# Tuning an antibody against stage III sporulation protein D

A tyrosine projects from a helix of stage III sporulation protein D from Eubacteriales, with glutamates and alanines nearby. This surface is the target of an antibody Fv. All structures and outcomes here come from computation, and none reflects a measured affinity.

Target sequence: MKESIKERVYQIAAYITESGATVRAAARVFDVSKSTVHSDMTVRLPLLDKGSARVVKAILNKNREERHIRGGESTKKKYGKMR

Starting Fv: VH: EVQLQQSGPELVKPGASVKMSCKASGYTFTLDYAHWVKQKPGQGLEWIGYIYVKSGYTKYNEKFKGKATLTSDKSSSTAYMELSSLTSEDSAVYYCARGSSMAYWGQGTLVTVSA VL: DIVMTQSPATLSVTPGDRVSLSCRASQSVSSNLHWYRQKSHESPRLLIKYASESASGIPSRFSGSGSGSDFTLSINSVEPEDVGVYYCQNGRLYALTFGSGTKLEIK

Here is the predicted structure of the unmutated complex.
Amino acid sequence: MKESIKERVYQIAAYITESGATVRAAARVFDVSKSTVHSDMTVRLPLLDKGSARVVKAILNKNREERHIRGGESTKKKYGKMR
Amino acid sequence: EVQLQQSGPELVKPGASVKMSCKASGYTFTLDYAHWVKQKPGQGLEWIGYIYVKSGYTKYNEKFKGKATLTSDKSSSTAYMELSSLTSEDSAVYYCARGSSMAYWGQGTLVTVSA
Amino acid sequence: DIVMTQSPATLSVTPGDRVSLSCRASQSVSSNLHWYRQKSHESPRLLIKYASESASGIPSRFSGSGSGSDFTLSINSVEPEDVGVYYCQNGRLYALTFGSGTKLEIK
């Protein structure tokens, strides 16, 4: 794995774990595709640090579950839980 | 509360080496970067490198390769920097900063190189 | 390497002024740009992370904007305690340099 890819994987993982960011949000911050973020977190990160990969997976799963809440309820929860 | 404690000031002779430490307490970092930053008196900030404390993975500013060596002890959340072959140009305050965005800073370690 | 250019080098202001500090990157860093303030005889303090996100405990008068290669730190009403040197930093690869700094002083 190239050093530049390792650095990107660690940076994105740190951003997600520190902020609870979605794949879409991370893609915007780091100027990469959503599929790149997804591969970095699900394929590459476990090769570097399995513990961090489990934490990121939990955050991404929680974000996915919150999307399944009804729109109005989901919007209220998103803004009301940003405390 | 996250606190970063750096080792105390060092007065050393040219040609010697010095090893300083940066210990984090009050929080367990999931991704624990320890950055090192040099500041000569009256000058700006110069990034030396980082270590990912858990794995020992390092990245150096090219200028400091061969000068600085970064190591870590993950069990105590402590990062170390060793400076070798000291000259008067190495006299500075050395900061550690933790977190991916350097959210936490130590108090600095003053290194004075004097004949 | 990505060179970070800050302007102005020194900014003399009156308390209450609205000020803007510029940081330009030689290559795009997207939003991976951080701002720090260093008061005299103190460690640097993170103000803004990822171009526009406020760090914990930072007064609302500080804000950041920009993406790519042009970034601005704004202080909407300068206070006497804001005296210090302001640095931007490329965080994209954790690599490289801080900007040379902008010294903020009171007239």

HC and LC mark the antibody's heavy- and light-chain residues, numbered sequentially along each chain; unprefixed residues are the target's. Each mutant is built on and compared with the reference, the best design so far.

## HC K59T and LC Y50F/G91L

HC K59 forms a salt bridge with E7, LC Y50 lies against Y15 and V29, and LC G91 grazes Q11. What do threonine, phenylalanine and leucine do in their places?

Prediction: The combination is computed to be unfavorable. No reliable pose emerges, so contacts cannot identify the cause.

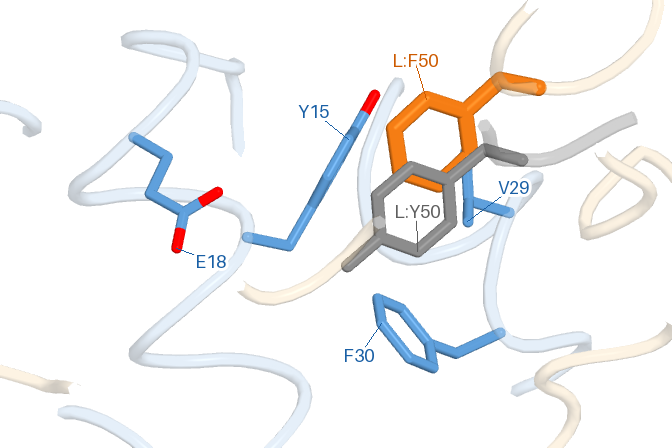
LC Y50F, old side chain gray and new orange, with target Y15, E18, V29 and F30 in blue. Dashes in these pictures mark polar contacts in a single prediction; the description keeps to bonds found in a majority of the models.

## LC S31R

LC S31 only brushes V29. How does a long, positive arginine fare?

Prediction: This mutant is predicted to bind more tightly and becomes the reference. The arginine contacts R28 and V29 and makes a backbone hydrogen bond with V29, while LC S30 loses its own. LC N32 gains a hydrogen bond to Q11. These gains apparently outweigh the like charge of R28.

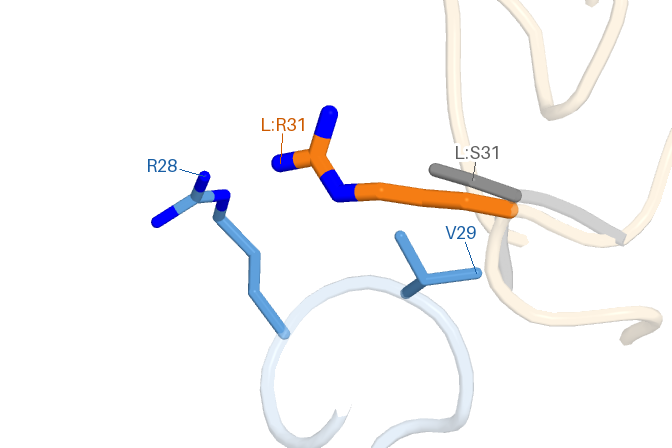
LC S31R beside R28 and V29.

## LC Y50W

LC Y50 now rests against Y15, V29 and F30. What does the larger tryptophan do?

Prediction: Predicted binding is weaker. Tryptophan keeps the same partners, but LC R31 loses its hold on V29, perhaps displaced by the extra bulk.

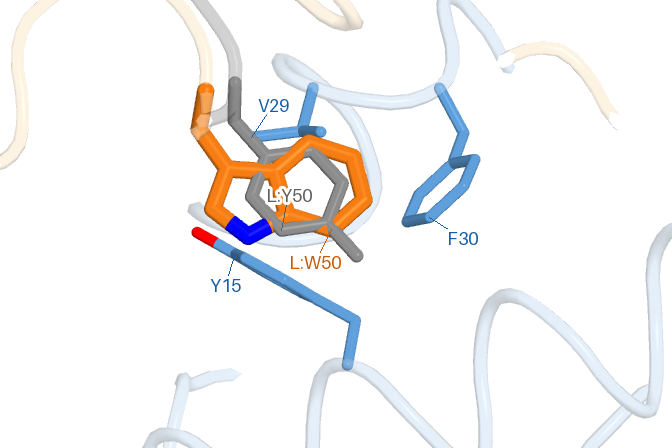
LC Y50W with Y15, V29 and F30.

## LC Y50S

What if a small serine replaces that tyrosine against Y15, V29 and F30?

Prediction: The substitution is predicted to weaken binding. Serine reaches only V29, probably leaving this hydrophobic patch poorly covered.

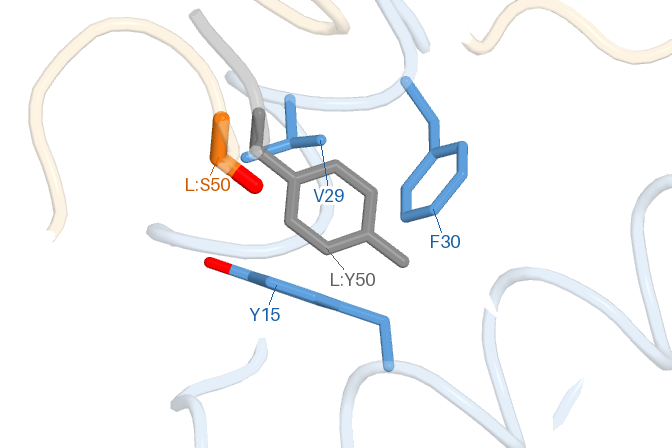
LC Y50S with Y15, V29 and F30.

## LC S30E

LC S30 lightly touches V29, F30 and D31. What follows from placing glutamate here?

Prediction: Predicted binding is far weaker. The complex cannot be modelled with confidence, so repulsion from the acidic D31 is only a plausible explanation.

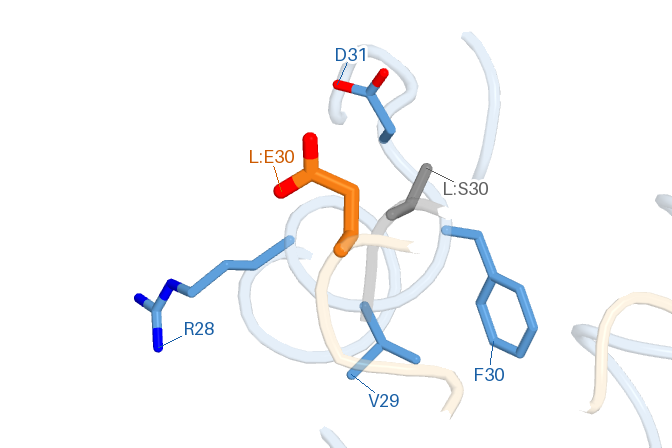
LC S30E near R28, V29, F30 and D31.

## HC Y52L

HC Y52 leans on Y10, the projecting tyrosine, and hydrogen-bonds to D49. How does leucine compare?

Prediction: The mutant is predicted to bind far more tightly and becomes the reference. Leucine retains the Y10 contact, while HC Y57 settles against Y10, HC Y33 against A14 and HC K59 against E7. D49 loses both the hydrogen bond and its salt bridge with HC K54. The smaller side chain may let its neighbors fit more closely.

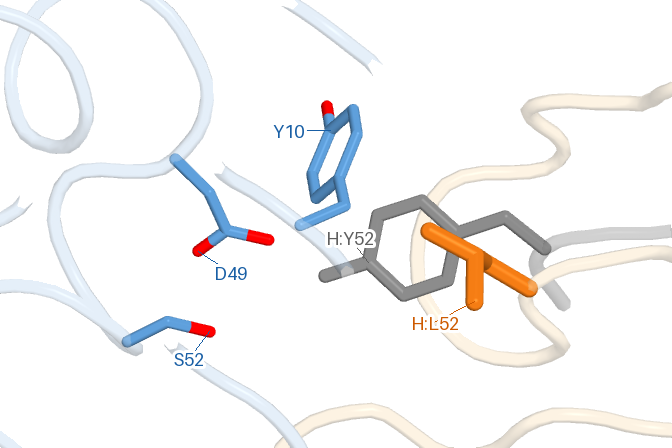
HC Y52L with Y10, D49 and S52.

## HC L31I/S55T/T58I

HC L31 contacts Y10, A13, A14 and S52, while HC S55 and HC T58 have no consistent target partner. What do isoleucine, threonine and isoleucine, respectively, change?

Prediction: Together they are computed to be favorable, giving a new reference. HC I31 keeps those partners except S52, HC T55 meets D49, and HC I58 makes no lasting contact. HC Y33 gains a hydrogen bond to the Q11 backbone, while LC R31 loses its backbone bond with V29. No substitution can be credited alone.

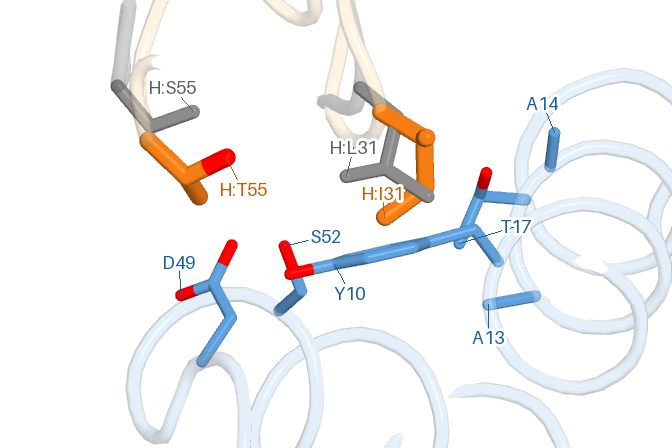
HC L31I/S55T with Y10, A13, A14, D49 and S52.

## HC Y33W

HC Y33 sits against A14 and hydrogen-bonds to the Q11 backbone. How does tryptophan fare?

Prediction: This mutant is predicted to bind more weakly. Tryptophan contacts Y10 and A14 but loses the hydrogen bond, suggesting that a larger ring cannot make up for the hydroxyl.

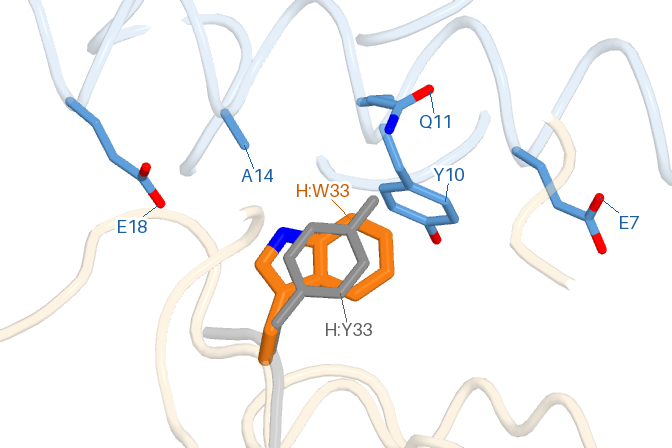
HC Y33W with Y10, Q11 and A14.

## HC T30H

HC T30 touches T17, S52 and V55, and its backbone hydrogen-bonds to S52. What does histidine do?

Prediction: Predicted binding is about the same, and the reference stays. Histidine keeps T17 and V55 but loses S52, which may therefore be a dispensable partner.

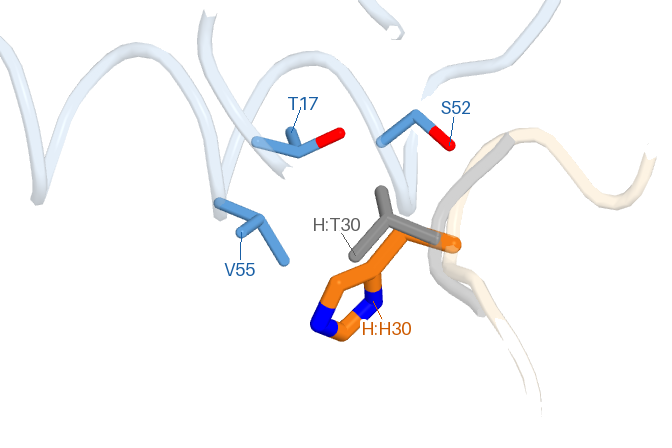
HC T30H with T17, S52 and V55.

## HC T30D/L52F/Y57K

HC T30 touches T17, S52 and V55, and HC L52 touches Y10. HC Y57 lies along K6, E7 and Y10 and hydrogen-bonds to E3. What happens with aspartate, phenylalanine and lysine?

Prediction: The set is computed to be strongly unfavorable. Lysine forms salt bridges with E3 and E7 and phenylalanine keeps Y10, but aspartate scarcely reaches the target, and HC Y33 loses Q11 and A14. Lost packing may outweigh the new charge pairs, though the substitutions cannot be judged separately.

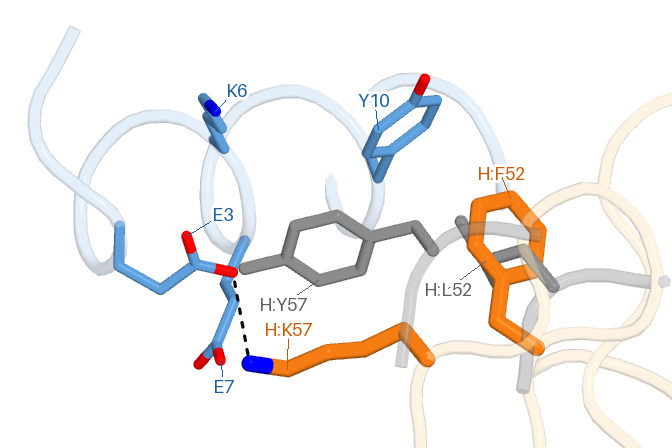
HC L52F/Y57K with E3, K6, E7 and Y10.

## HC Y57A

What if HC Y57, with its contacts to E3, K6, E7 and Y10, alone becomes alanine?

Prediction: Alanine is predicted to weaken binding. It makes no stable target contact, and HC K59 loses its packing against E7. The ring probably both covers the helix and supports this neighbor.

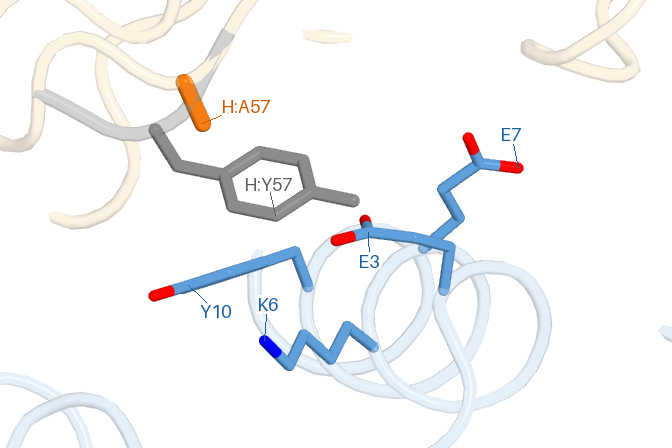
HC Y57A with E3, K6, E7 and Y10.

## HC Y50R/Y57G and LC G91D

HC Y50 grazes E7, HC Y57 contacts E3, K6, E7 and Y10, and the LC G91 backbone hydrogen-bonds to Q11. How do arginine, glycine and aspartate compare?

Prediction: Predicted binding is weaker. Arginine gains a salt bridge with E7 and aspartate preserves the backbone bond, but glycine loses the ring's contacts. That loss is a likely contributor, though it is not isolated here.

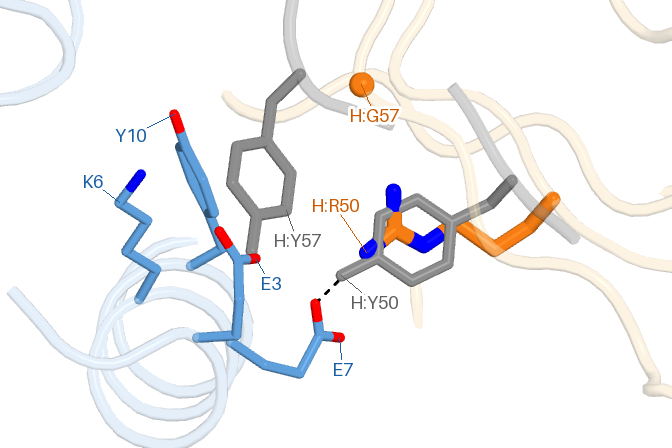
HC Y50R/Y57G with E3, K6, E7 and Y10.

## LC S30W

LC S30 skims V29, F30 and D31. What does a bulky, neutral tryptophan do?

Prediction: Computed binding is essentially unchanged, so the reference stays. Tryptophan rests against D31. Since bulk is tolerated, charge is the likelier problem with glutamate here.

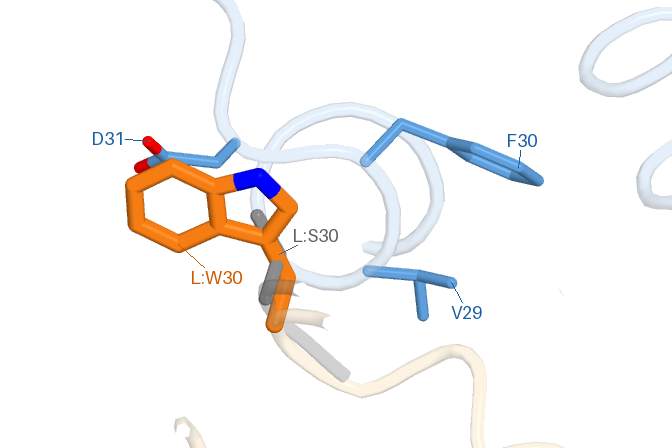
LC S30W with V29, F30 and D31.

## HC Y33F/L52V and LC R31N

HC Y33 engages the Q11 backbone and A14, HC L52 touches Y10, and LC R31 touches V29. What follows with phenylalanine, valine and asparagine?

Prediction: The mutant is predicted to bind far more weakly. The antibody docks differently, with phenylalanine against E7, Q11 and F30, valine against F30, and asparagine hydrogen-bonded to Y10. Altering several contacts at once may undermine the original arrangement.

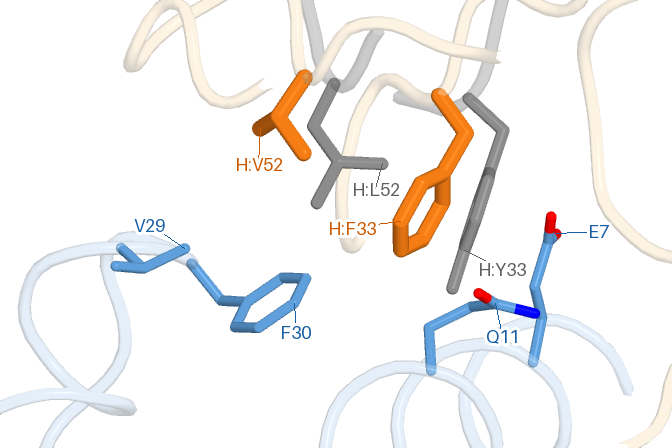
HC Y33F/L52V with E7, Q11, V29 and F30, the old binder overlaid on the new pose.

## HC Y57F

HC Y57 hydrogen-bonds to E3 and covers K6, E7 and Y10. What happens without its hydroxyl?

Prediction: The substitution is computed to be roughly neutral, and the reference stays. Phenylalanine loses E3 but keeps the other partners, suggesting that the ring matters more than the hydrogen bond.

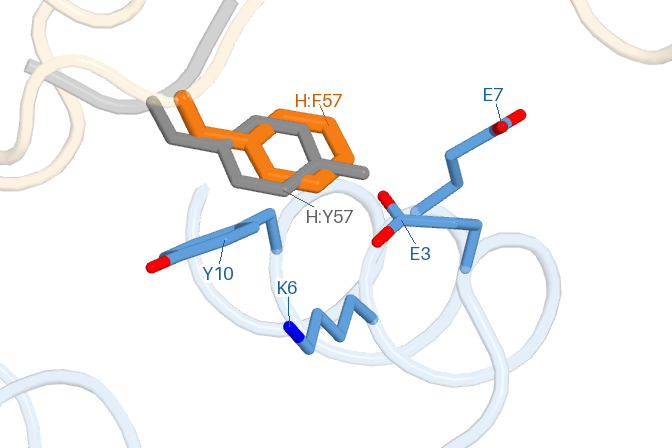
HC Y57F with E3, K6, E7 and Y10.

## LC N32F

LC N32 hydrogen-bonds to Q11. How does phenylalanine fare in its place?

Prediction: It is predicted to weaken binding greatly. The ring contacts Q11 and F30, but the hydrogen bond disappears, LC R31 loses V29 and LC Y50 loses F30. It probably crowds a spot suited to a small polar group.

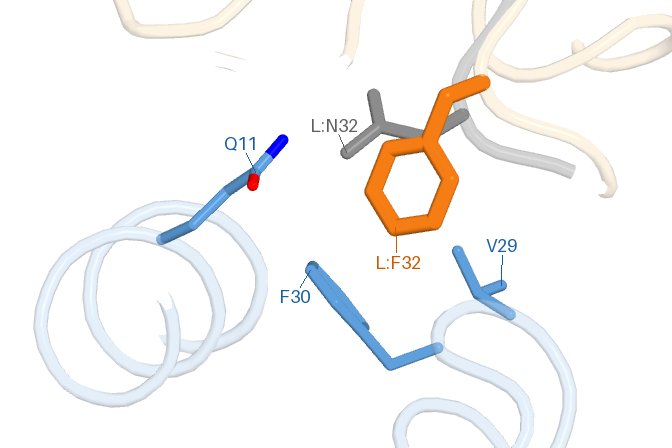
LC N32F with Q11, V29 and F30.

## HC Y57S

Serine offers a hydroxyl on a short side chain. What happens when it replaces HC Y57 against E3, K6, E7 and Y10?

Prediction: Serine is computed to be unfavorable. Like alanine, it finds no lasting partner and HC K59 loses packing against E7, again pointing to the ring's importance.

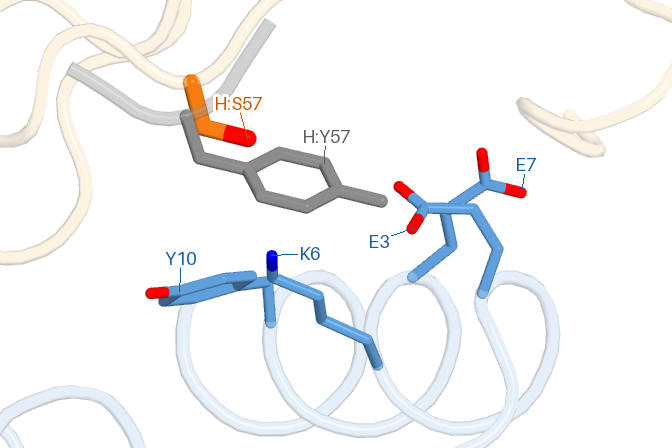
HC Y57S with E3, K6, E7 and Y10.

## What the target wants from a binder

The best design carries HC L31I/Y52L/S55T/T58I and LC S31R. It has a confidently modelled interface and is predicted to bind far more tightly than the starting Fv.

Final Fv: VH: EVQLQQSGPELVKPGASVKMSCKASGYTFTIDYAHWVKQKPGQGLEWIGYILVKTGYIKYNEKFKGKATLTSDKSSSTAYMELSSLTSEDSAVYYCARGSSMAYWGQGTLVTVSA VL: DIVMTQSPATLSVTPGDRVSLSCRASQSVSRNLHWYRQKSHESPRLLIKYASESASGIPSRFSGSGSGSDFTLSINSVEPEDVGVYYCQNGRLYALTFGSGTKLEIK

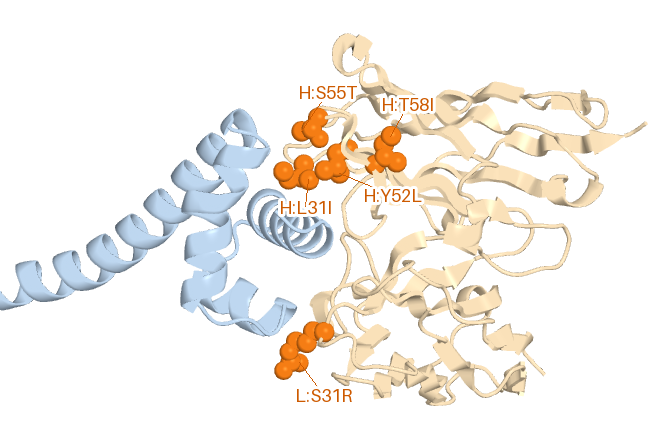
The final complex, target pale blue and binder pale orange, with side chains that differ from the start as orange spheres.

Around Y10, the predictions favor close hydrophobic packing: leucine at HC 52, an aromatic ring at HC 57, and an aliphatic side chain at HC 31 against A13 and A14. At Q11 they favor hydrogen bonds from HC Y33 and LC N32. The patch of Y15, V29 and F30 is best served by tyrosine at LC 50, with arginine at LC 31 beside V29.

Polar links from HC K59 to E7, HC S100 to E18 and LC E53 to Y15 also feature in the model, though none is tested alone. HC 30 tolerates histidine and LC 30 tolerates tryptophan, without predicted gain.

The predictions disfavor small residues at HC 57 or LC 50, tryptophan at HC 33 or LC 50, and especially phenylalanine at LC 32 or glutamate at LC 30, next to the target's D31.